Biochemist: How does a binder grip a surface where charged side chains, which favor water, lie among small hydrophobic patches? That is the problem on RuvC, a crossover junction endodeoxyribonuclease from Planctomycetota.

The target sequence is: MGTQVVTARPGSASCILGIDPGLNTTGYAVISREGPRLCLREAGVIKSRRSDTLPERLREIHVGLSEVFAVHAVDLMALEQLFSHYDRPRTAILMGHARGVICLAAASAGVPVEHYEPTRVKKVMTGNGRAPKSQIQLAVKMQLNLQSVPEPADVADAMAISLCGHYLANNPIDQALA

The starting minibinder is: MSDEEEKRRLLAELEELLREAERGDTQEIRIGKRKVQSRLGELDPEFARVLTFHRTTPGFDPKDSARDVLEAAR

A model of the two together, with the target as the first chain:
Amino acid sequence: MGTQVVTARPGSASCILGIDPGLNTTGYAVISREGPRLCLREAGVIKSRRSDTLPERLREIHVGLSEVFAVHAVDLMALEQLFSHYDRPRTAILMGHARGVICLAAASAGVPVEHYEPTRVKKVMTGNGRAPKSQIQLAVKMQLNLQSVPEPADVADAMAISLCGHYLANNPIDQALA
Amino acid sequence: MSDEEEKRRLLAELEELLREAERGDTQEIRIGKRKVQSRLGELDPEFARVLTFHRTTPGFDPKDSARDVLEAAR
Repeated sequence: MGTQVVTARPGSASCILGIDPGLNTTGYAVISREGPRLCLREAGVIKSRRSDTLPERLREIHVGLSEVFAVHAVDLMALEQLFSHYDRPRTAILMGHARGVICLAAASAGVPVEHYEPTRVKKVMTGNGRAPKSQIQLAVKMQLNLQSVPEPADVADAMAISLCGHYLANNPIDQALA
Repeated sequence: MSDEEEKRRLLAELEELLREAERGDTQEIRIGKRKVQSRLGELDPEFARVLTFHRTTPGFDPKDSARDVLEAAR
């Protein structure tokens, strides 16, 4: 029985949705690969009001993401890992709610989710896992060939997360593969 | 159709969707606006740059990236 090529070209035209989660503000960025280039397709925020009930706020996040999935053929959602902060247990719980509805939206759309720690995103983007936010923002601007640093910061963060996903998907193990 | 003709058609469609949104910014209209803007960004990098402006959810902030795209076209 004939065997096939032992190496597969990593990544093809792929579309990764990067998410910077937050109950108040969730940043998102849709970046697609066109050959060697990465093209920004859409970026923005999904907001919910602190005065609304938790179910209403979660619905706003779900609706916003559902609309993104309806427009773009997303292959992967890159979601920043939740950090546990022992000093802020209520904040951690609320972040868990936001992450839960975000994951539900991806599952409902049939889109797999990859989780990245903030230090990993920083290291992939700059070579330094402790890089300051300004260095991350500059890297985003340069890699997407933008005229200025994207605003608000939640959008820039979502772009970084998506770019991290593209790098890892297309160079998953540089030294290992055959 | 040339890229210039397609851009003009898409800008007219976006303007129409904005008018329809004044009577109710339904999910269908919001998706339509996003699709038109995404296609414009593929045709012209200047529109792609405009699409880096944030989009707000309905009822929270009236600013809409579609207006920024139309302004950039003028």

Structural biologist: All structures and outcomes here are computed predictions, unconfirmed by experiment. Initially, the binder's second helix lies against target E67, A70 and V71, and forms salt bridges with target R41, E42 and E67.

Biochemist: In the third helix, L51 grazes target R41 and A43, and R55 grazes target E42 and A43. What do L51Q and R55Y do?

Structural biologist: Predicted affinity increases, making this mutant the baseline for further swaps. The binder shifts, Q51 has no lasting contact, and Y55 brushes target E151 and P152. These light contacts don't explain the gain.

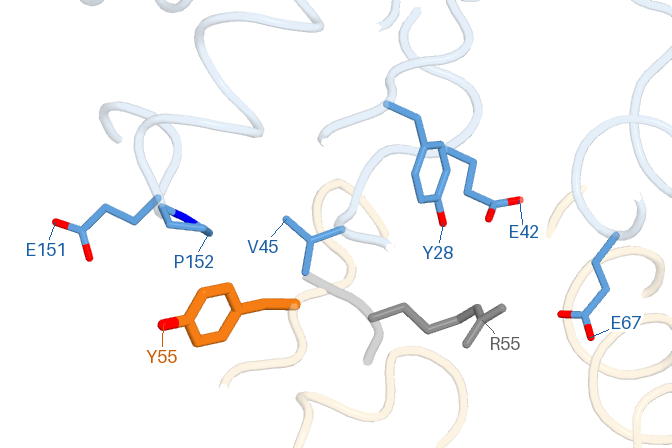
R55Y (old side chain gray, new orange) with target residues in blue, including E42, E151 and P152. The close-ups each come from a single predicted structure, whose polar contacts are dashed; the discussion ignores those that don't recur across predictions.

Biochemist: Q27 hydrogen-bonds to target E67, while T57 has no regular partner. What about Q27V with T57S?

Structural biologist: That mutant is predicted to bind far more weakly, with no reliable placement, so the baseline stands. Valine's inability to keep the hydrogen bond may matter.

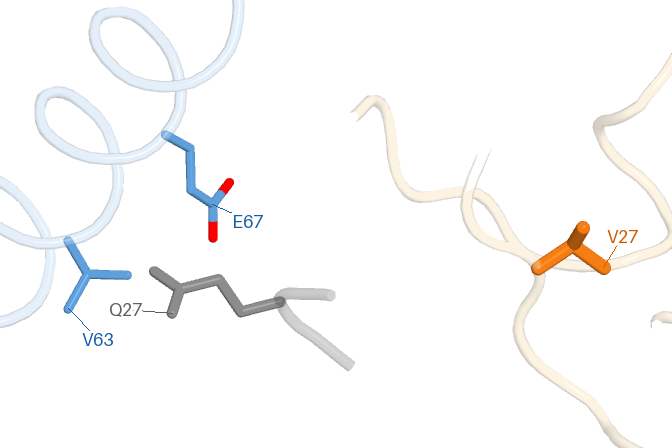
Q27V laid onto the earlier pose, with target V63 and E67.

Biochemist: And Q37L with E42D, at second-helix positions that currently lack steady contacts?

Structural biologist: Predicted affinity is higher, and both carry forward. D42 forms a salt bridge with target R41, which also gains a hydrogen bond from binder S38. L37 stays uninvolved. Better engagement of that arginine may help, though neither swap is isolated.

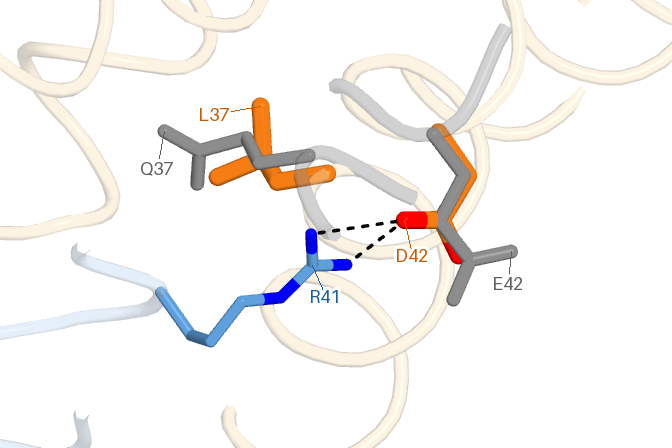
E42D and Q37L with target R41.

Biochemist: I31 rests against target E67 and A70, and P58 against target E151. Suppose we take I31R and P58R?

Structural biologist: Predicted affinity decreases, so neither stays. R31 retains only target A70, and R58 skims target E151 and P152, although binder F60 gains target E42. Flexible, charged arginines may fit less snugly than the nonpolar originals.

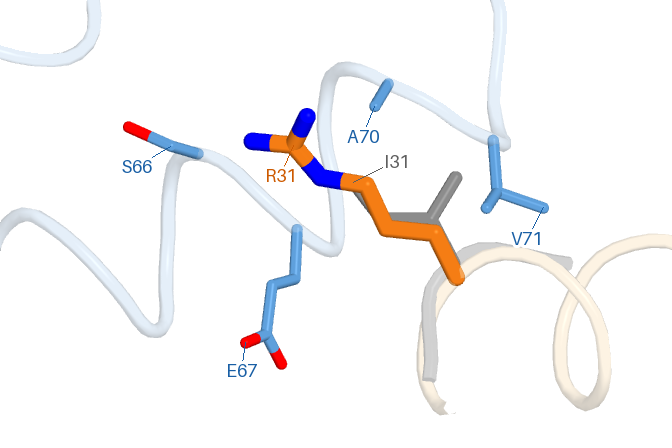
I31R with target S66, E67, A70 and V71.

Biochemist: What of F47L and the reversion Q51L? Neither third-helix position holds the target.

Structural biologist: Predicted affinity increases greatly, and both join the baseline. Neither leucine makes lasting contact, but binder I31 now reaches target V71. They may act indirectly, through how the helices settle together.

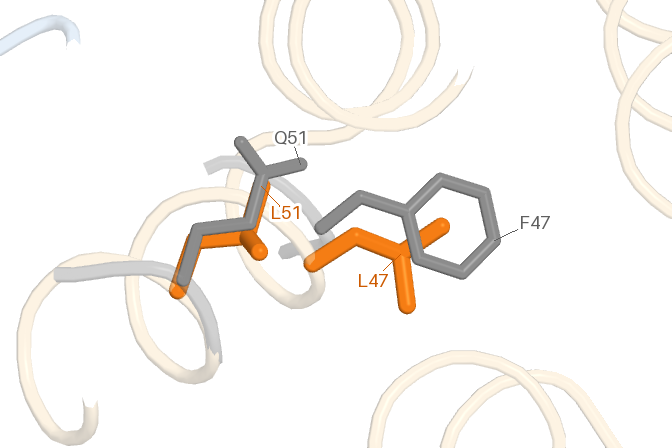
F47L and Q51L, with no target residue near enough to draw.

Biochemist: T52 lightly touches target L40 and L146, and P58 still meets target E151. How do T52W and P58Y fare?

Structural biologist: They are predicted to be tolerated, without gain, and aren't kept. W52 hydrogen-bonds to the target's L40 backbone, while Y58 contacts target K47 and P152 and pairs backbones with E151. Losses elsewhere, including Q27's hydrogen bond to target E67, may offset this.

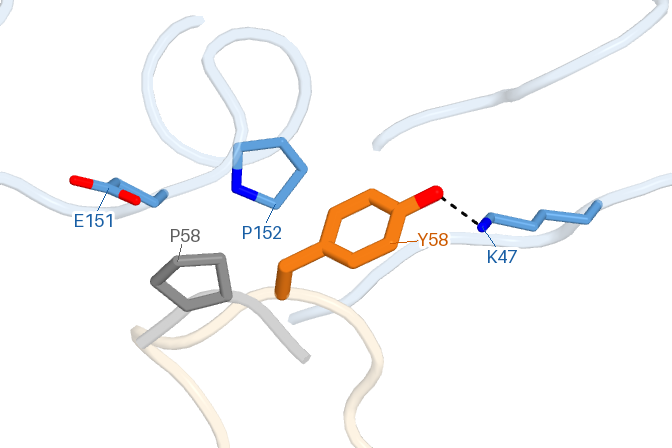
P58Y with target K47, E151 and P152.

Biochemist: And T57S alone, where threonine now grazes target E151?

Structural biologist: Predicted affinity is essentially unchanged, so T57 stays. Serine grazes the same residue. This points toward Q27V as the earlier problem, although the baseline has since changed.

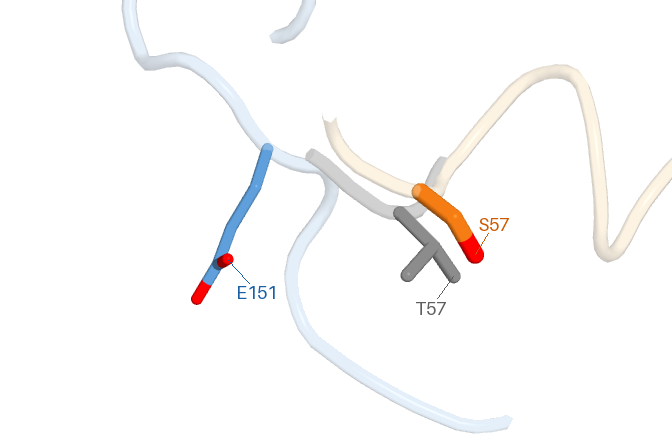
T57S with target E151.

Biochemist: K33, in the second helix, has no stable target contact. What does K33L do?

Structural biologist: It is predicted to be advantageous and is kept. L33 has no partner either, but binder P58 gains target P152, and F60 gains target E42. Leucine favors helices, so the benefit may be structural.

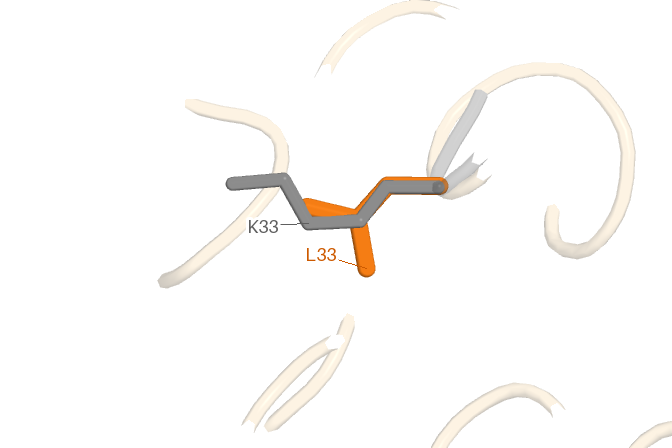
K33L, with no target residue close enough to show.

Biochemist: Now Q27N, D42E, T57S and P58K. On the target, Q27 bonds to E67, D42 pairs with R41, T57 brushes E151, and P58 lies against E151 and P152.

Structural biologist: This mutant is predicted to bind more tightly and becomes the baseline. N27 touches target E67 without the hydrogen bond, binder E42 keeps the salt bridge, and K58 lets go. New hydrogen bonds, from S57 to target S148 and R34 to target Y28, may outweigh the losses, but no single swap earns the credit.

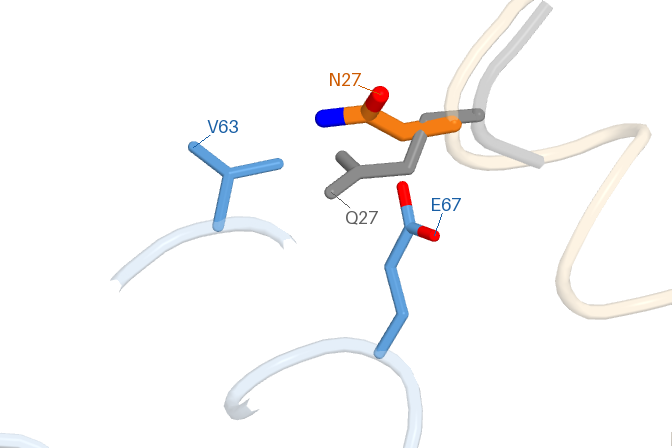
Q27N with target V63 and E67.

Biochemist: I31 covers target E67, A70 and V71. T56 nestles against target L146, P150 and M159, pairing backbones with E151. What follows from I31M and T56H?

Structural biologist: Predicted affinity is much lower, and both are dropped. M31 keeps only target E67. H56 preserves the backbone bond but trades target M159 for Q147 and S148. Compact, branched side chains probably suit these hydrophobic patches better.

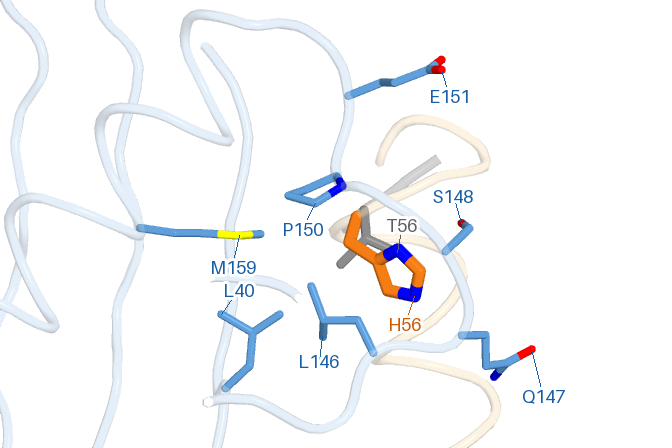
T56H with target residues including L146, P150, E151 and M159.

Biochemist: R30 forms a salt bridge with target E67. Y55 now lies along target L40 through A43, bonding to R41's backbone. What about R30M with Y55Q?

Structural biologist: The pair is predicted to be severely damaging and is discarded. M30 hardly reaches target E67. Q55 hydrogen-bonds to the target backbone at E42 and A43 but packs only against E42. Those bonds apparently cannot replace a broad aromatic face, though the lost charge could also matter.

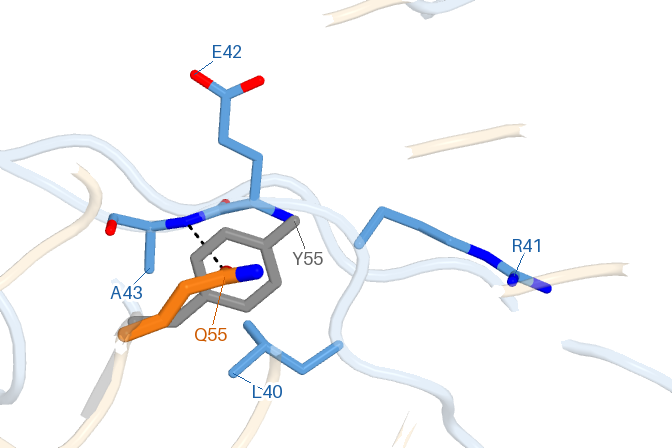
Y55Q with target L40, R41, E42 and A43.

Biochemist: F60, in a binder loop, leans on target E42. What does F60L do?

Structural biologist: It is expected to reduce affinity sharply, so F60 stays. Leucine merely brushes target G44, while I31 loses target V71 and S57 its bond to target S148. The flat ring seems to steady the wider interface.

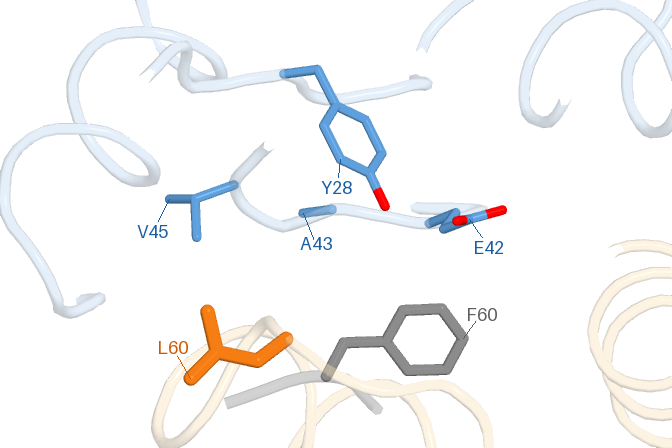
F60L with target Y28, E42, A43 and V45.

Biochemist: N27 contacts target E67, and K35 target V71. And if we take N27R and K35R?

Structural biologist: Predicted affinity holds about level, leaving the baseline in place. Both contacts persist, with added hydrogen bonds to target S66 and the A70 backbone. Such bonds may barely repay the cost of displacing water.

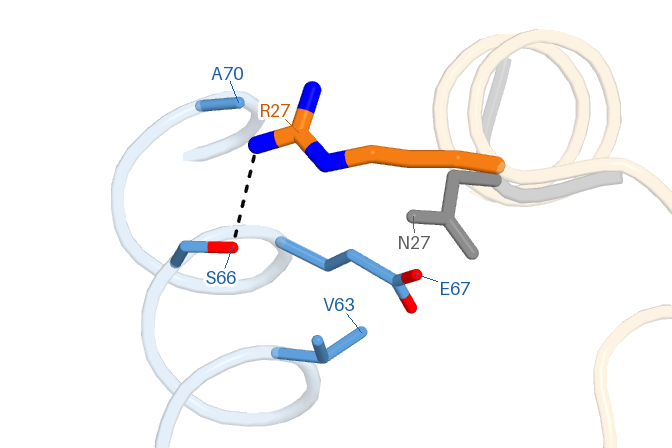
N27R with target V63, S66, E67 and A70.

Biochemist: What about N27S and F60W, at the positions touching target E67 and E42, respectively?

Structural biologist: They are predicted to be tolerated, with no advantage, and aren't adopted. S27 hydrogen-bonds to target E67, and W60 keeps its packing while bonding to the target's A43 backbone. Bonds to target Y28 and S148 disappear, perhaps evening the trade.

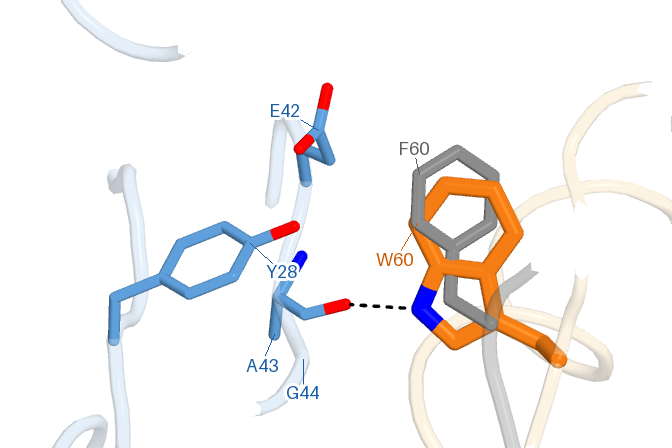
F60W with target Y28, E42, A43 and G44.

Biochemist: Consider R30H, I31M, K35G and F60Y. The first three positions hold target E67, A70 and V71, and the other meets target E42.

Structural biologist: Predicted affinity decreases steeply, and none is kept. M31 and Y60 preserve their contacts, but H30 scarcely touches target E67, or G35 target V71. Glycine removes packing surface and may loosen the helix, though the causes are entangled.

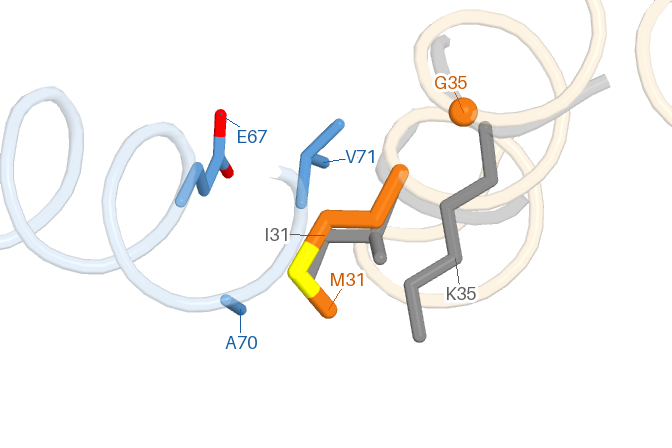
I31M and K35G with target E67, A70 and V71.

Biochemist: N27 sits against target E67. R34 bridges target E42 and E67, bonds to Y28 and touches V71. What do N27W and R34H do?

Structural biologist: The mutant is predicted to bind far more weakly and is set aside. No dependable pose emerges. Histidine, shorter and mostly neutral, probably cannot span both glutamates, though tryptophan's bulk may also interfere.

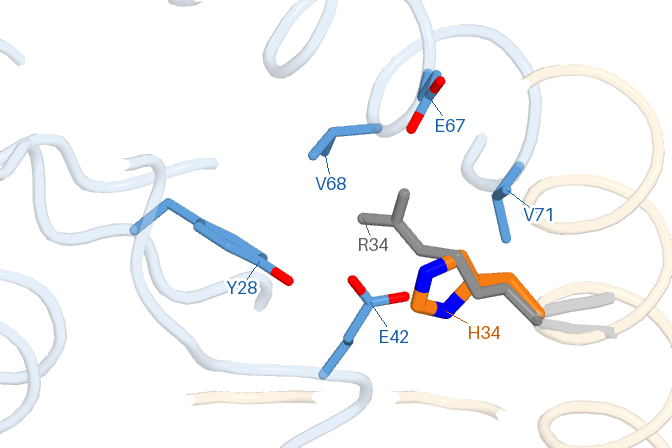
R34H laid onto the earlier pose, with target Y28, E42, E67, V68 and V71.

Biochemist: And R30S alone, given that arginine's salt bridge to target E67?

Structural biologist: Predicted affinity is about the same, and the baseline keeps R30. Serine makes no lasting contact, so the bridge appears dispensable. That shifts suspicion toward the swaps accompanying R30M and R30H.

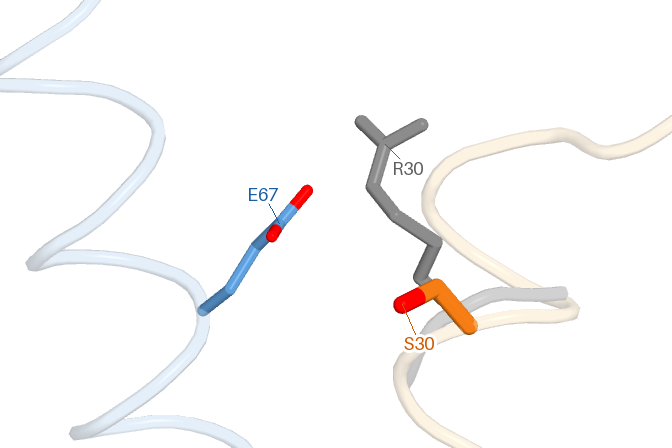
R30S with target E67.

Biochemist: Which design comes out best overall?

Structural biologist: The current baseline, carrying Q27N, K33L, Q37L, F47L, R55Y, T57S and P58K. It is predicted to bind far more tightly than the start, with a confidently modelled interface.

Its sequence is: MSDEEEKRRLLAELEELLREAERGDTNEIRIGLRKVLSRLGELDPELARVLTFHYTSKGFDPKDSARDVLEAAR

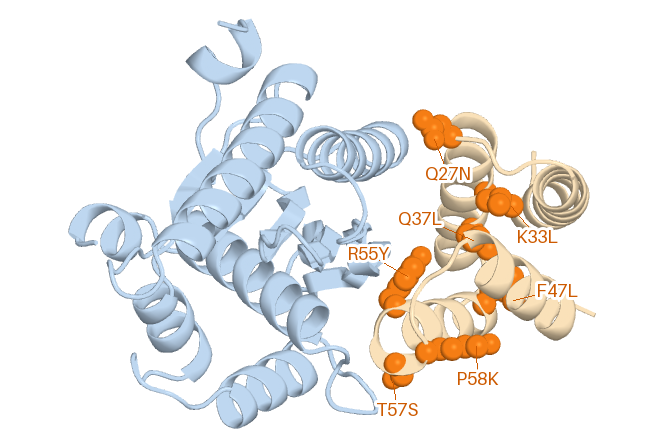
The final complex, target pale blue and binder pale orange, with side chains differing from the start as orange spheres.

Biochemist: So what does this target want from a binder?

Structural biologist: The predictions favor arginine at binder position 34 between target E42 and E67, with I31 and a long side chain at 35 against target V71, and an acid at 42 facing target R41. They also favor tyrosine at 55 along the target's L40 to A43 strand, compact threonine at 56 against target L146, P150 and M159, and an aromatic ring at 60. Leucine at 33, and at 47 and 51 together, seems to help indirectly.

Position 27 accepts varied polar residues, and 30 can spare its charge. The clearest thing to avoid is leucine at 60. Combined swaps also argue against hydrophobic residues at 27, arginine or methionine at 31, histidine at 34 or 56, glycine at 35 and glutamine at 55. Extra hydrogen bonds alone do not reliably raise predicted affinity.